An antibody Fv against Psb28

The binder covered a surface of the photosystem II reaction center protein Psb28, from Guillardia theta, made of exposed strands, the nonpolar helix residues beside them and the C-terminal tail. All structures were computer models, and all binding outcomes were predicted from them, not measured.

Target sequence: MAVIQFIQGVNEDVIPDVRLTRSRDGSTGTATFRFANPKVLEAQSSVKGNITGMYLIDEEGQLVTRDVNARFVNGKPQGIEAVYIMQSKEDWDRFMRFMERYSEDNGLSFTKANNS

Starting Fv: VH: EVQLVESGGGLVQPGGSLRLSCAASGFTISDLYMNWVRQAPGKGLEWVGEIVYNANVITTHYAESVKGRFTISRDDSKNSLYLQMNSLKTEDTAVYYCARLKDNEFYFGSEKPEYIPWGQGTTVTVSS VL: DIVMTQTPLSLSVTPGQPASISCKSSQSLELDEDETYLNWVLQKPGQSPQRLIYEASNRDSGVPDRFSGSGSGTDFTLKISRVEAEDVGVYYCMQALEGNTFGQGTKLEIK

Backbone model:
């Protein structure tokens, strides 16, 4: 079971689009998650507390980023963009295992962008 | 919708300087490899250099013909790429394009990458 | 520095006939994860360049299926199964492994 949380213990049910880029030698990578109208931002949410980051949780543990930004239109929150940075081939491989599990659990398509 | 627009070309004397701009619209240039490519009159395409911002690191690489004279930079707040050209030579005369030349992206979800067409270019003429 | 060598440099083809362009690199364009850093670019007369093929064999969106790319390592080929008048232009191979380098270009003309 792989889940994403913005507040510890509270699963985010909205499925993001995720774009990954990788350095030429594979030593670094960046993943950008984009959530449209995530449940954590709904006004009637019973969630107590502030968004502290984005937590990627699976059977191997959790991955965390604090680079989480709300997106606003006309002063109202419309989405979340979160950036997860990988600084080694090991980090990349670990992140990819999470994404494969999360994608399988949620029916996401994976596309290796050898296309533009 | 998705486009790159180059500007800032013109006539300059040898030894002079010029700064080219490339404005992106319909996409964000943040962690993409962005490139300058030039084409001298009647000649083939020649790569000038690249810039990427990935994992909080800015990396640039240049062709030997321009190394030390040209500098690529970007301004994320303007979604723009720049080429500062110093110590210009007559052989730098060309149409200059900005372009995305490398695909090393992976996608999960319904979003897919769009091909980013080359701009129309901006002409630099280096002449006495 | 990776050198890209194209042959032929000029090609005159009767419409409906096939065309083939060879591209050779001075070193392998493949890296650890089976990625091939070879692209094909077309510049039609009076136009900006456009990419046709990425990673040696994958057509970009909107590229007709009469275009096909093949090859690996240091040897690559672009084929056009039935040349049409709109295919006129200069075809470049381009490596993206270490910096970027274009071949000299192959001018395709209709006979």
């Amino acid at each position: 079971m792989a889940v994403i949380q913005f507040i510890q213990g509270v699963n985010e049910d909205v499925i993001p689009d995720v774009r990954l880029t990788r350095s030429r030698d594979g030593s670094t990578g960046t993943a950008t998650f984009r959530f449209a109208n995530p449940k954590v931002l709904e006004a009637q949410s019973s969630v107590k507390g502030n968004i502290t980051g984005m937590y990627l949780i699976d059977e191997e543990g959790q991955l965390v980023t604090r680079d989480v930004n709300a997106r606003f239109v006309n002063g109202k929150p419309q989405g979340i963009e979160a950036v997860y940075i990988m600084q080694s081939k090991e980090d990349w491989d670990r992140f990819m295992r999470f994404m494969e599990r999360y994608s399988e659990d949620n029916g996401l398509s994976f596309t290796k962008a050898n296309n533009s | 919708e998705v486009q790159l627009v180059e500007s800032g070309g013109g006539l300059v004397q040898p030894g002079g300087s010029l700064r080219l701009s490339c404005a992106a619209s319909g996409f964000t240039i943040s962690d993409l490899y962005m490139n300058w490519v030039r084409q001298a009159p009647g000649k083939g395409l020649e790569w000038v250099g690249e810039i990427v911002y990935n994992a909080n690191v800015i990396t640039t690489h240049y062709a030997e013909s321009v190394k030390g004279r040209f500098t690529i930079s970007r301004d994320d707040s303007k979604n723009s790429l720049y080429l500062q050209m110093n110590s210009l030579k007559t052989e730098d005369t060309a149409v200059y394009y900005c372009a995305r030349l490398k695909d090393n992206e992976f996608y999960f979800g319904s979003e897919k990458p769009e091909y980013i067409p080359w701009g129309q270019g901006t002409t630099v003429t280096v002449s006495s | 520095d990776i050198v890209m060598t194209q042959t032929p440099l000029s090609l005159s083809v009767t419409p409906g006939q096939p065309a083939s362009i060879s591209c050779k690199s001075s070193q392998s364009l493949e890296l650890d994860e089976d990625e091939t850093y070879l692209n094909w670019v077309l510049q039609k007369p009076g136009q900006s360049p456009q990419r046709l093929i990425y990673e040696a064999s994958n057509r970009d969106s909107g590229v007709p299926d009469r275009f096909s790319g093949s090859g690996s390592g240091t040897d690559f080929t672009l084929k056009i199964s039935r040349v049409e008048a709109e295919d006129v232009g200069v075809y470049y191979c381009m490596q993206a492994l270490e910096g970027n380098t274009f071949g000299q270009g192959t001018k395709l003309e209709i006979k």

Numbering was sequential along each chain; binder residues are marked heavy or light. Initially, heavy CDR3 made backbone hydrogen bonds along target Val18 to Arg22 and Ser109 to Ala113, while heavy CDR2 met target Thr21, Thr28 and Thr30. A script chose the swaps and applied them to the running best, beginning with this Fv.

The mutant carrying heavy Phe106Tyr + heavy Tyr107Phe + light Glu33Asp was predicted to outperform the starting Fv and became the running best. Heavy Tyr106 kept the backbone bond to target Leu20 and the packing against Leu20, Trp92 and Lys112. Heavy Phe107 still lay against target Arg19 but left Ala113, and light 33 had no stable contact either way. These small changes did not explain the gain.

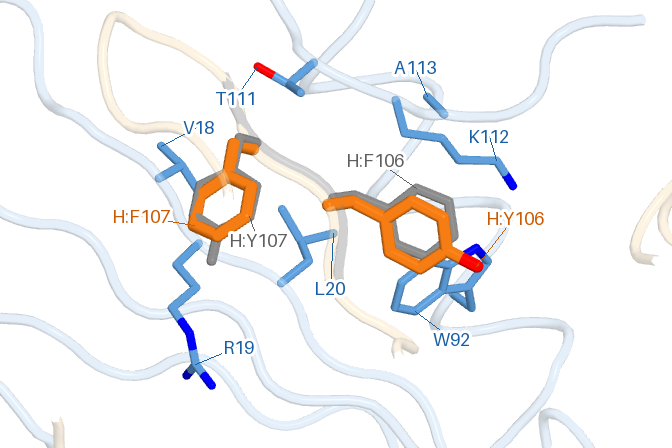
Heavy Phe106Tyr + heavy Tyr107Phe near target Arg19, Leu20 and Trp92, with old side chains gray, new ones orange and target residues blue. Throughout, dashed lines are the polar contacts of just the one model drawn; the text follows the consensus of the predictions, so the two can differ.

All told, the heavy Asp31Asn mutant was computed to bind more strongly, and it was carried forward. Aspartate had hydrogen-bonded to target Thr21 and touched Thr30; asparagine simply rested on Thr21, while heavy Tyr33 gained contact with target Ser23. A neutral amide may have been cheaper than a carboxylate to shield from water beside these threonines.

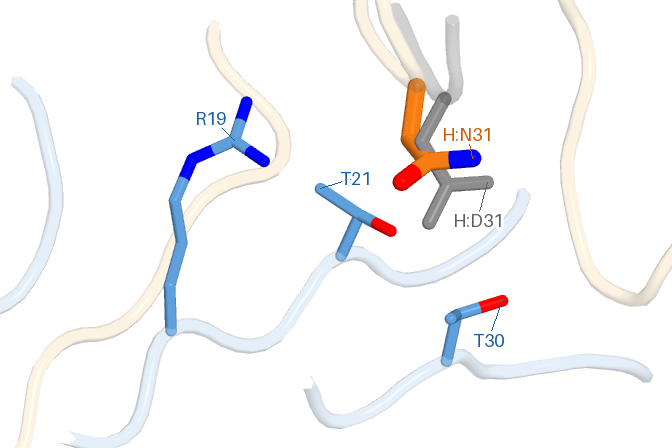
Heavy Asp31Asn with target Arg19, Thr21 and Thr30.

After heavy Arg100Tyr + light Tyr54His + light Leu97Gln, the binder was expected to bind as before, and the swaps were dropped. Heavy Tyr100 reached target Asn115 and Ser116, where arginine had only grazed Ala113, but light His54 lost tyrosine's hydrogen bonds to the tail backbone. Light 97 stayed marginal. Gains and losses at the tail may have cancelled.

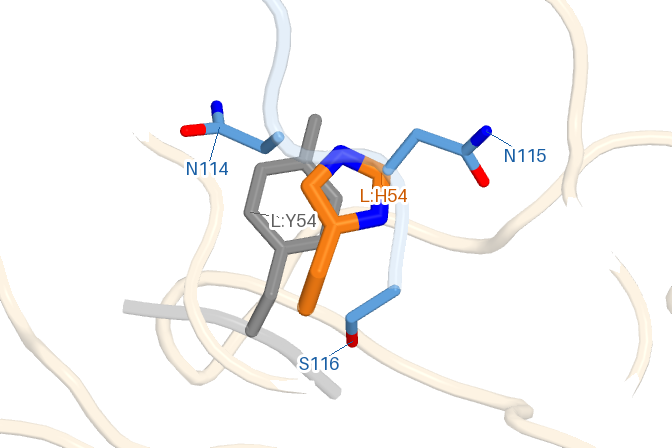
Light Tyr54His beside target Asn114, Asn115 and Ser116.

Benchmarked against the running best, heavy Asn54Glu + heavy Ala55Val + light Ala96Val ranked lower for predicted binding. Heavy Glu54 still bonded to target Thr21 and Thr30 but left Gly29. Heavy Val55 traded a backbone bond to target Thr30 for contact with Ile85, and light 96 kept its backbone bond to target Arg24. Burying a charge among the threonines was one plausible cost.

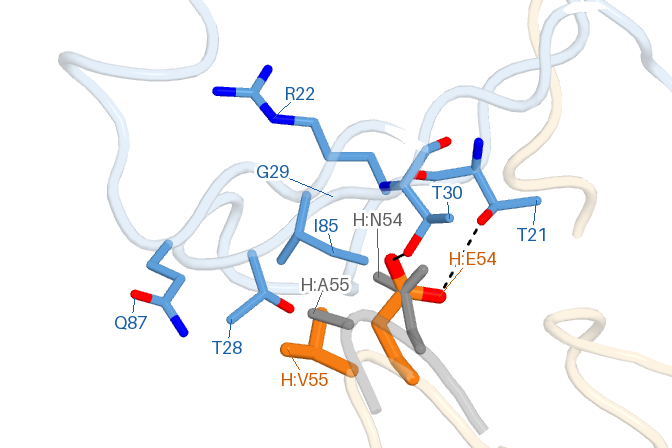
Heavy Asn54Glu + heavy Ala55Val near target Thr21, Thr30 and Ile85.

With heavy Asn104Phe + heavy Glu105Tyr + light Ala96Glu on the binder, modelled affinity decreased. Heavy 104 lost its bonds to the target Arg22 backbone, and heavy 105 its salt bridge to target Arg19; light 96 held on to target Arg24. The binder shifted, placing heavy Tyr105 against target Leu20 and Trp92, where heavy Tyr106 had sat. The extra aromatics may have pulled the loop out of register.

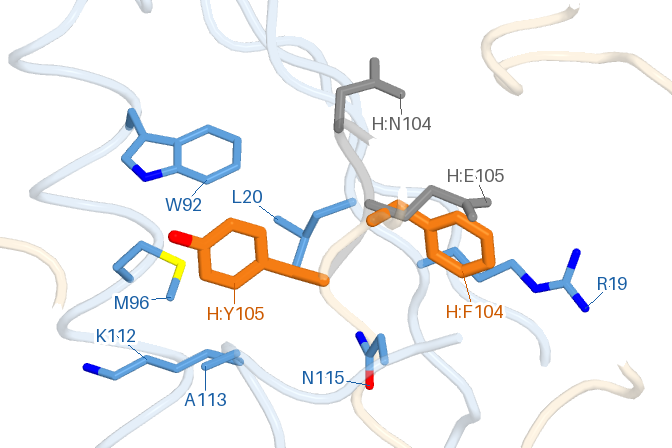
Heavy Asn104Phe + heavy Glu105Tyr with target Arg19, Leu20 and Trp92.

With heavy Tyr33Gln + heavy Asn54Leu + heavy Tyr106Leu included, the binder was predicted to fall far below the running best. It could not be placed reliably, so its new contacts were unknown. The swaps removed a ring from target Ser23 and Arg24, an amide from the threonines and another ring from Leu20 and Trp92; any of these could have mattered.

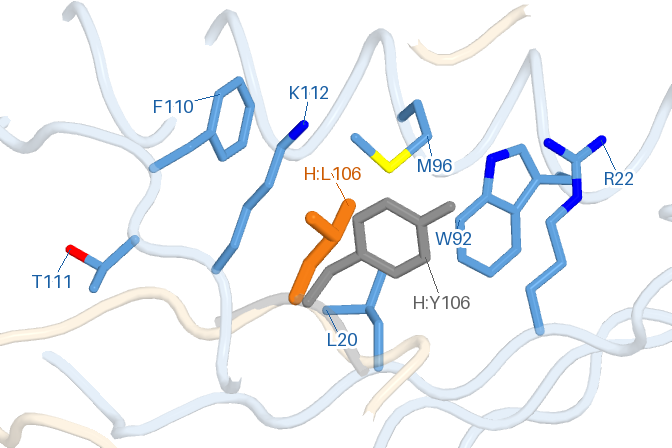
Heavy Tyr106Leu with target Leu20, Trp92, Phe110 and Lys112.

The mutant carrying heavy Asn54Thr + heavy Gly109Val + heavy Ser110Asn was computed to underperform the running best by a wide margin. Again no trustworthy arrangement emerged. Heavy Gly109 and Ser110 had bonded through their backbones to target Ser109 and Asp17. Branched valine may have distorted that stretch, or threonine may have failed to reach the partners of heavy Asn54.

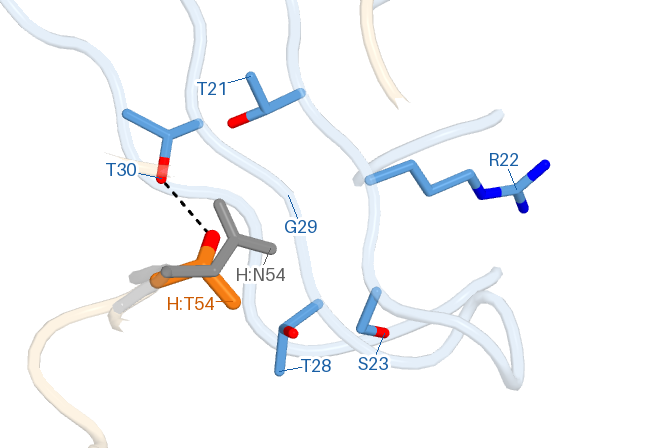
Heavy Asn54Thr near target Thr21, Thr28 and Thr30.

All told, heavy Asn31Asp + heavy Asn54His + heavy Ala55Val left predicted binding about the same and was not kept. Heavy His54 hydrogen-bonded to target Thr21 and Thr28 and packed broadly around them, heavy Asp31 paired with target Arg19, and heavy Val55 again reached target Ile85. Histidine, polar and usually neutral, seemed a workable substitute for asparagine in this combination.

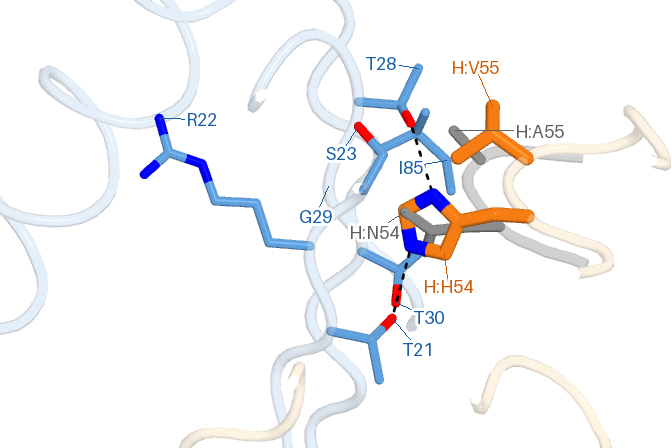
Heavy Asn54His + heavy Ala55Val with target Thr21, Thr28 and Ile85.

After heavy Lys102Leu + heavy Phe107Tyr + light Gly99Leu, the binder was expected to bind slightly tighter and became the running best. Heavy Leu102 settled against target Arg24, which lysine had only brushed. Contacts at heavy 107 and light 99 were unchanged. Replacing a positive charge beside arginine with nonpolar packing plausibly helped, though that swap was not tested alone.

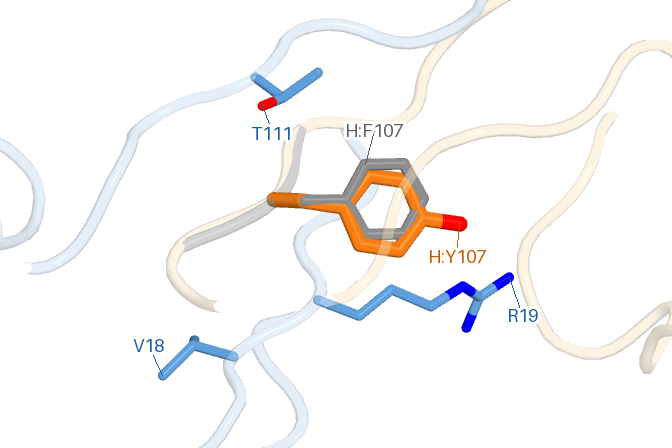
Heavy Phe107Tyr beside target Val18, Arg19 and Thr111.

Benchmarked against the running best, light Glu55Trp ranked about equally for computed binding and was set aside. The ring lay against target Lys112 and Ala113, but light 55 and light Glu35 lost their salt bridges to that lysine. New packing and hydrogen bonds elsewhere may have offset the lost charge pairing.

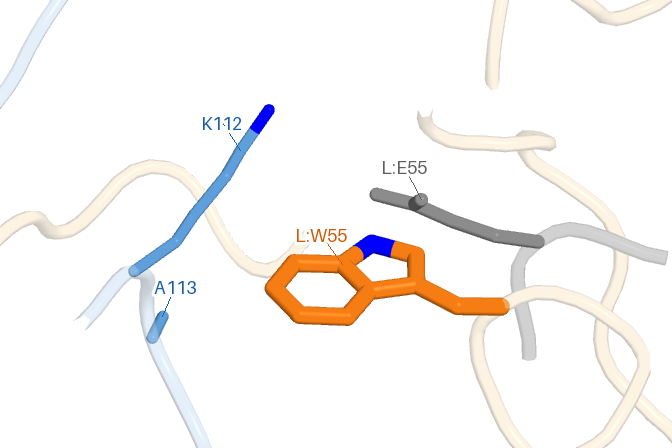
Light Glu55Trp with target Lys112 and Ala113.

With heavy Ile58Leu + light Leu29Val + light Asp60Phe on the binder, predicted affinity increased slightly, and the swaps were kept. Light Phe60 touched target Asn114, where aspartate had made no lasting contact; the other swapped positions had none before or after. Light Asp33 also gained a salt bridge to target Arg22, so the benefit may have been indirect.

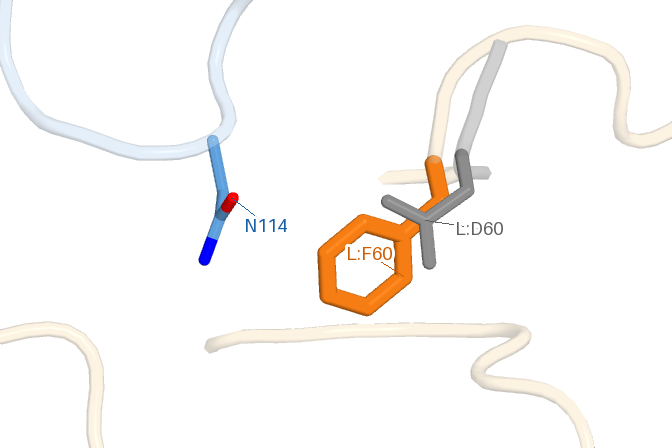
Light Asp60Phe beside target Asn114.

With heavy Asp103Leu + heavy Tyr115Ser + light Glu35Lys included, the binder was expected to underperform the running best. Heavy 103 lost its hydrogen bond to target Asn114, and light 35 set a positive charge against target Lys112 in place of a salt bridge. Heavy CDR2 also lost contacts. These costs apparently outweighed new bonds from heavy Ser115 to the target's tail.

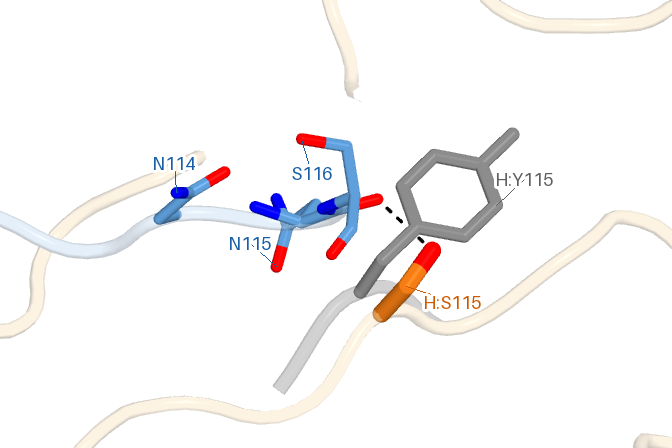
Heavy Tyr115Ser near target Asn114, Asn115 and Ser116.

The mutant carrying heavy Asn54Pro + heavy Tyr107Phe + heavy Glu111Arg trailed the running best in modelled binding. Proline, with no polar side chain, lost the hydrogen bonds to the target threonines. Heavy 111, previously peripheral, now touched target Asp17 but brought positive charge near target Arg34. Either change was a likelier cause than heavy Phe107, which kept its contacts.

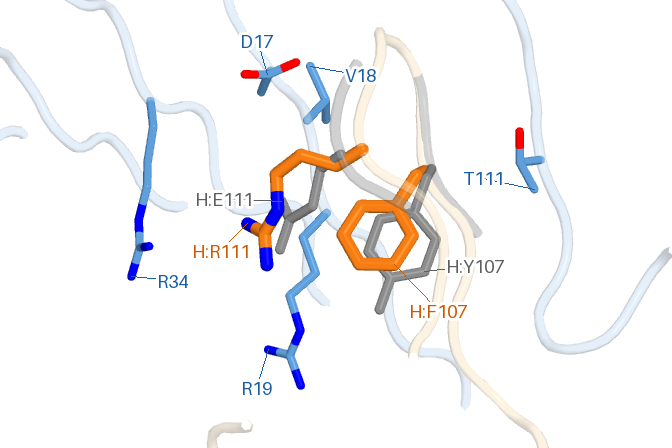
Heavy Tyr107Phe + heavy Glu111Arg with target Asp17, Arg19 and Arg34.

All told, the light Phe60Asp mutant was predicted to bind much the same, so phenylalanine stayed. This lone reversal removed the ring's contact with target Asn114, suggesting that it had contributed little to the earlier gain.

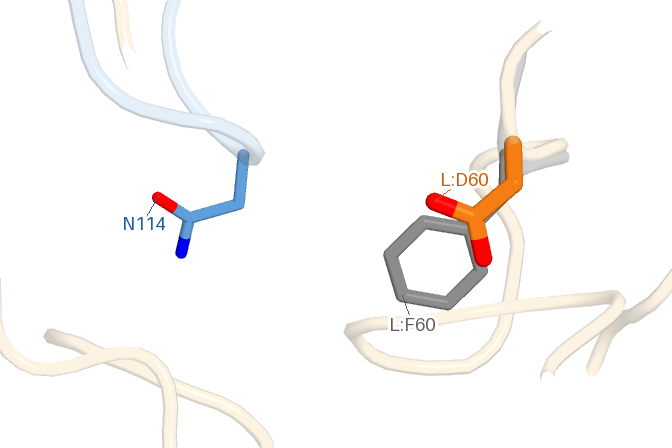
Light Phe60Asp beside target Asn114.

After heavy Arg100Asn + heavy Tyr115His + light Glu55Leu, the binder was expected to bind more loosely. Both heavy positions were marginal before and after. Light Leu55 lost the salt bridge to target Lys112 without the packing that tryptophan had supplied, and light Asp33 parted from target Arg22. Those losses may have explained the decline.

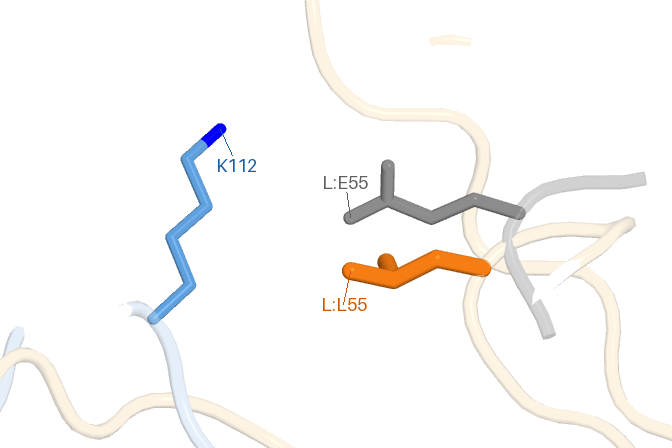
Light Glu55Leu with target Lys112.

Benchmarked against the running best, heavy Tyr107Phe + light Phe60Asp + light Ala96Ser ranked about equally for predicted binding and was not adopted. Either ring at heavy 107 covered target Arg19, and light 96 bonded to target Arg24 through its backbone regardless of side chain. Light 60 left target Asn114, which light Arg51 picked up. Light Asp33 again lost target Arg22, so that pairing seemed dispensable.

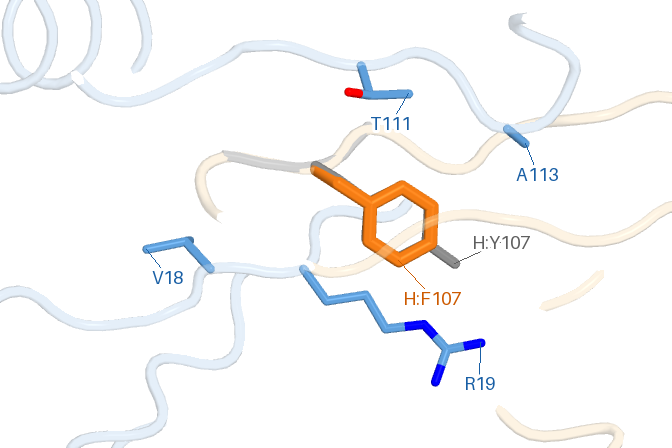
Heavy Tyr107Phe near target Arg19, Thr111 and Ala113.

The overall best carried heavy Asp31Asn + heavy Ile58Leu + heavy Lys102Leu + heavy Phe106Tyr + light Leu29Val + light Glu33Asp + light Asp60Phe + light Gly99Leu. It was predicted to bind far better than the start, with a confidently modelled interface.

Final Fv: VH: EVQLVESGGGLVQPGGSLRLSCAASGFTISNLYMNWVRQAPGKGLEWVGEIVYNANVLTTHYAESVKGRFTISRDDSKNSLYLQMNSLKTEDTAVYYCARLLDNEYYFGSEKPEYIPWGQGTTVTVSS VL: DIVMTQTPLSLSVTPGQPASISCKSSQSVELDDDETYLNWVLQKPGQSPQRLIYEASNRFSGVPDRFSGSGSGTDFTLKISRVEAEDVGVYYCMQALELNTFGQGTKLEIK

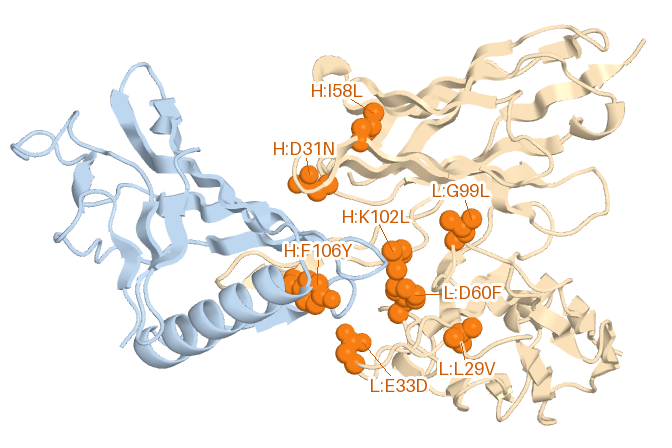
The final complex, with the target pale blue, the binder pale orange and side chains that differ from the start as orange spheres.

The predictions favored a heavy CDR3 paired backbone to backbone with the target strands, presenting aromatics at heavy 106 and 108 to the nonpolar patch around target Leu20, Trp92 and Phe110, and tyrosine or phenylalanine at heavy 107 over target Arg19. At the target threonines they favored neutral polar residues: asparagine at heavy 31, and asparagine or perhaps histidine at heavy 54. The best model surrounded target Arg24 with heavy Tyr33, Glu50 and Leu102, and met target Lys112 with light Glu35 and Glu55, though tryptophan was tolerated at light 55. Extra tail contacts brought no clear benefit. Disfavored, although only tested in combinations, were glutamate, leucine, threonine or proline at heavy 54, aromatics at heavy 104 and 105, loss of the rings at heavy 33 and 106, valine at heavy 109, and positive charges beside target Lys112 or Arg34.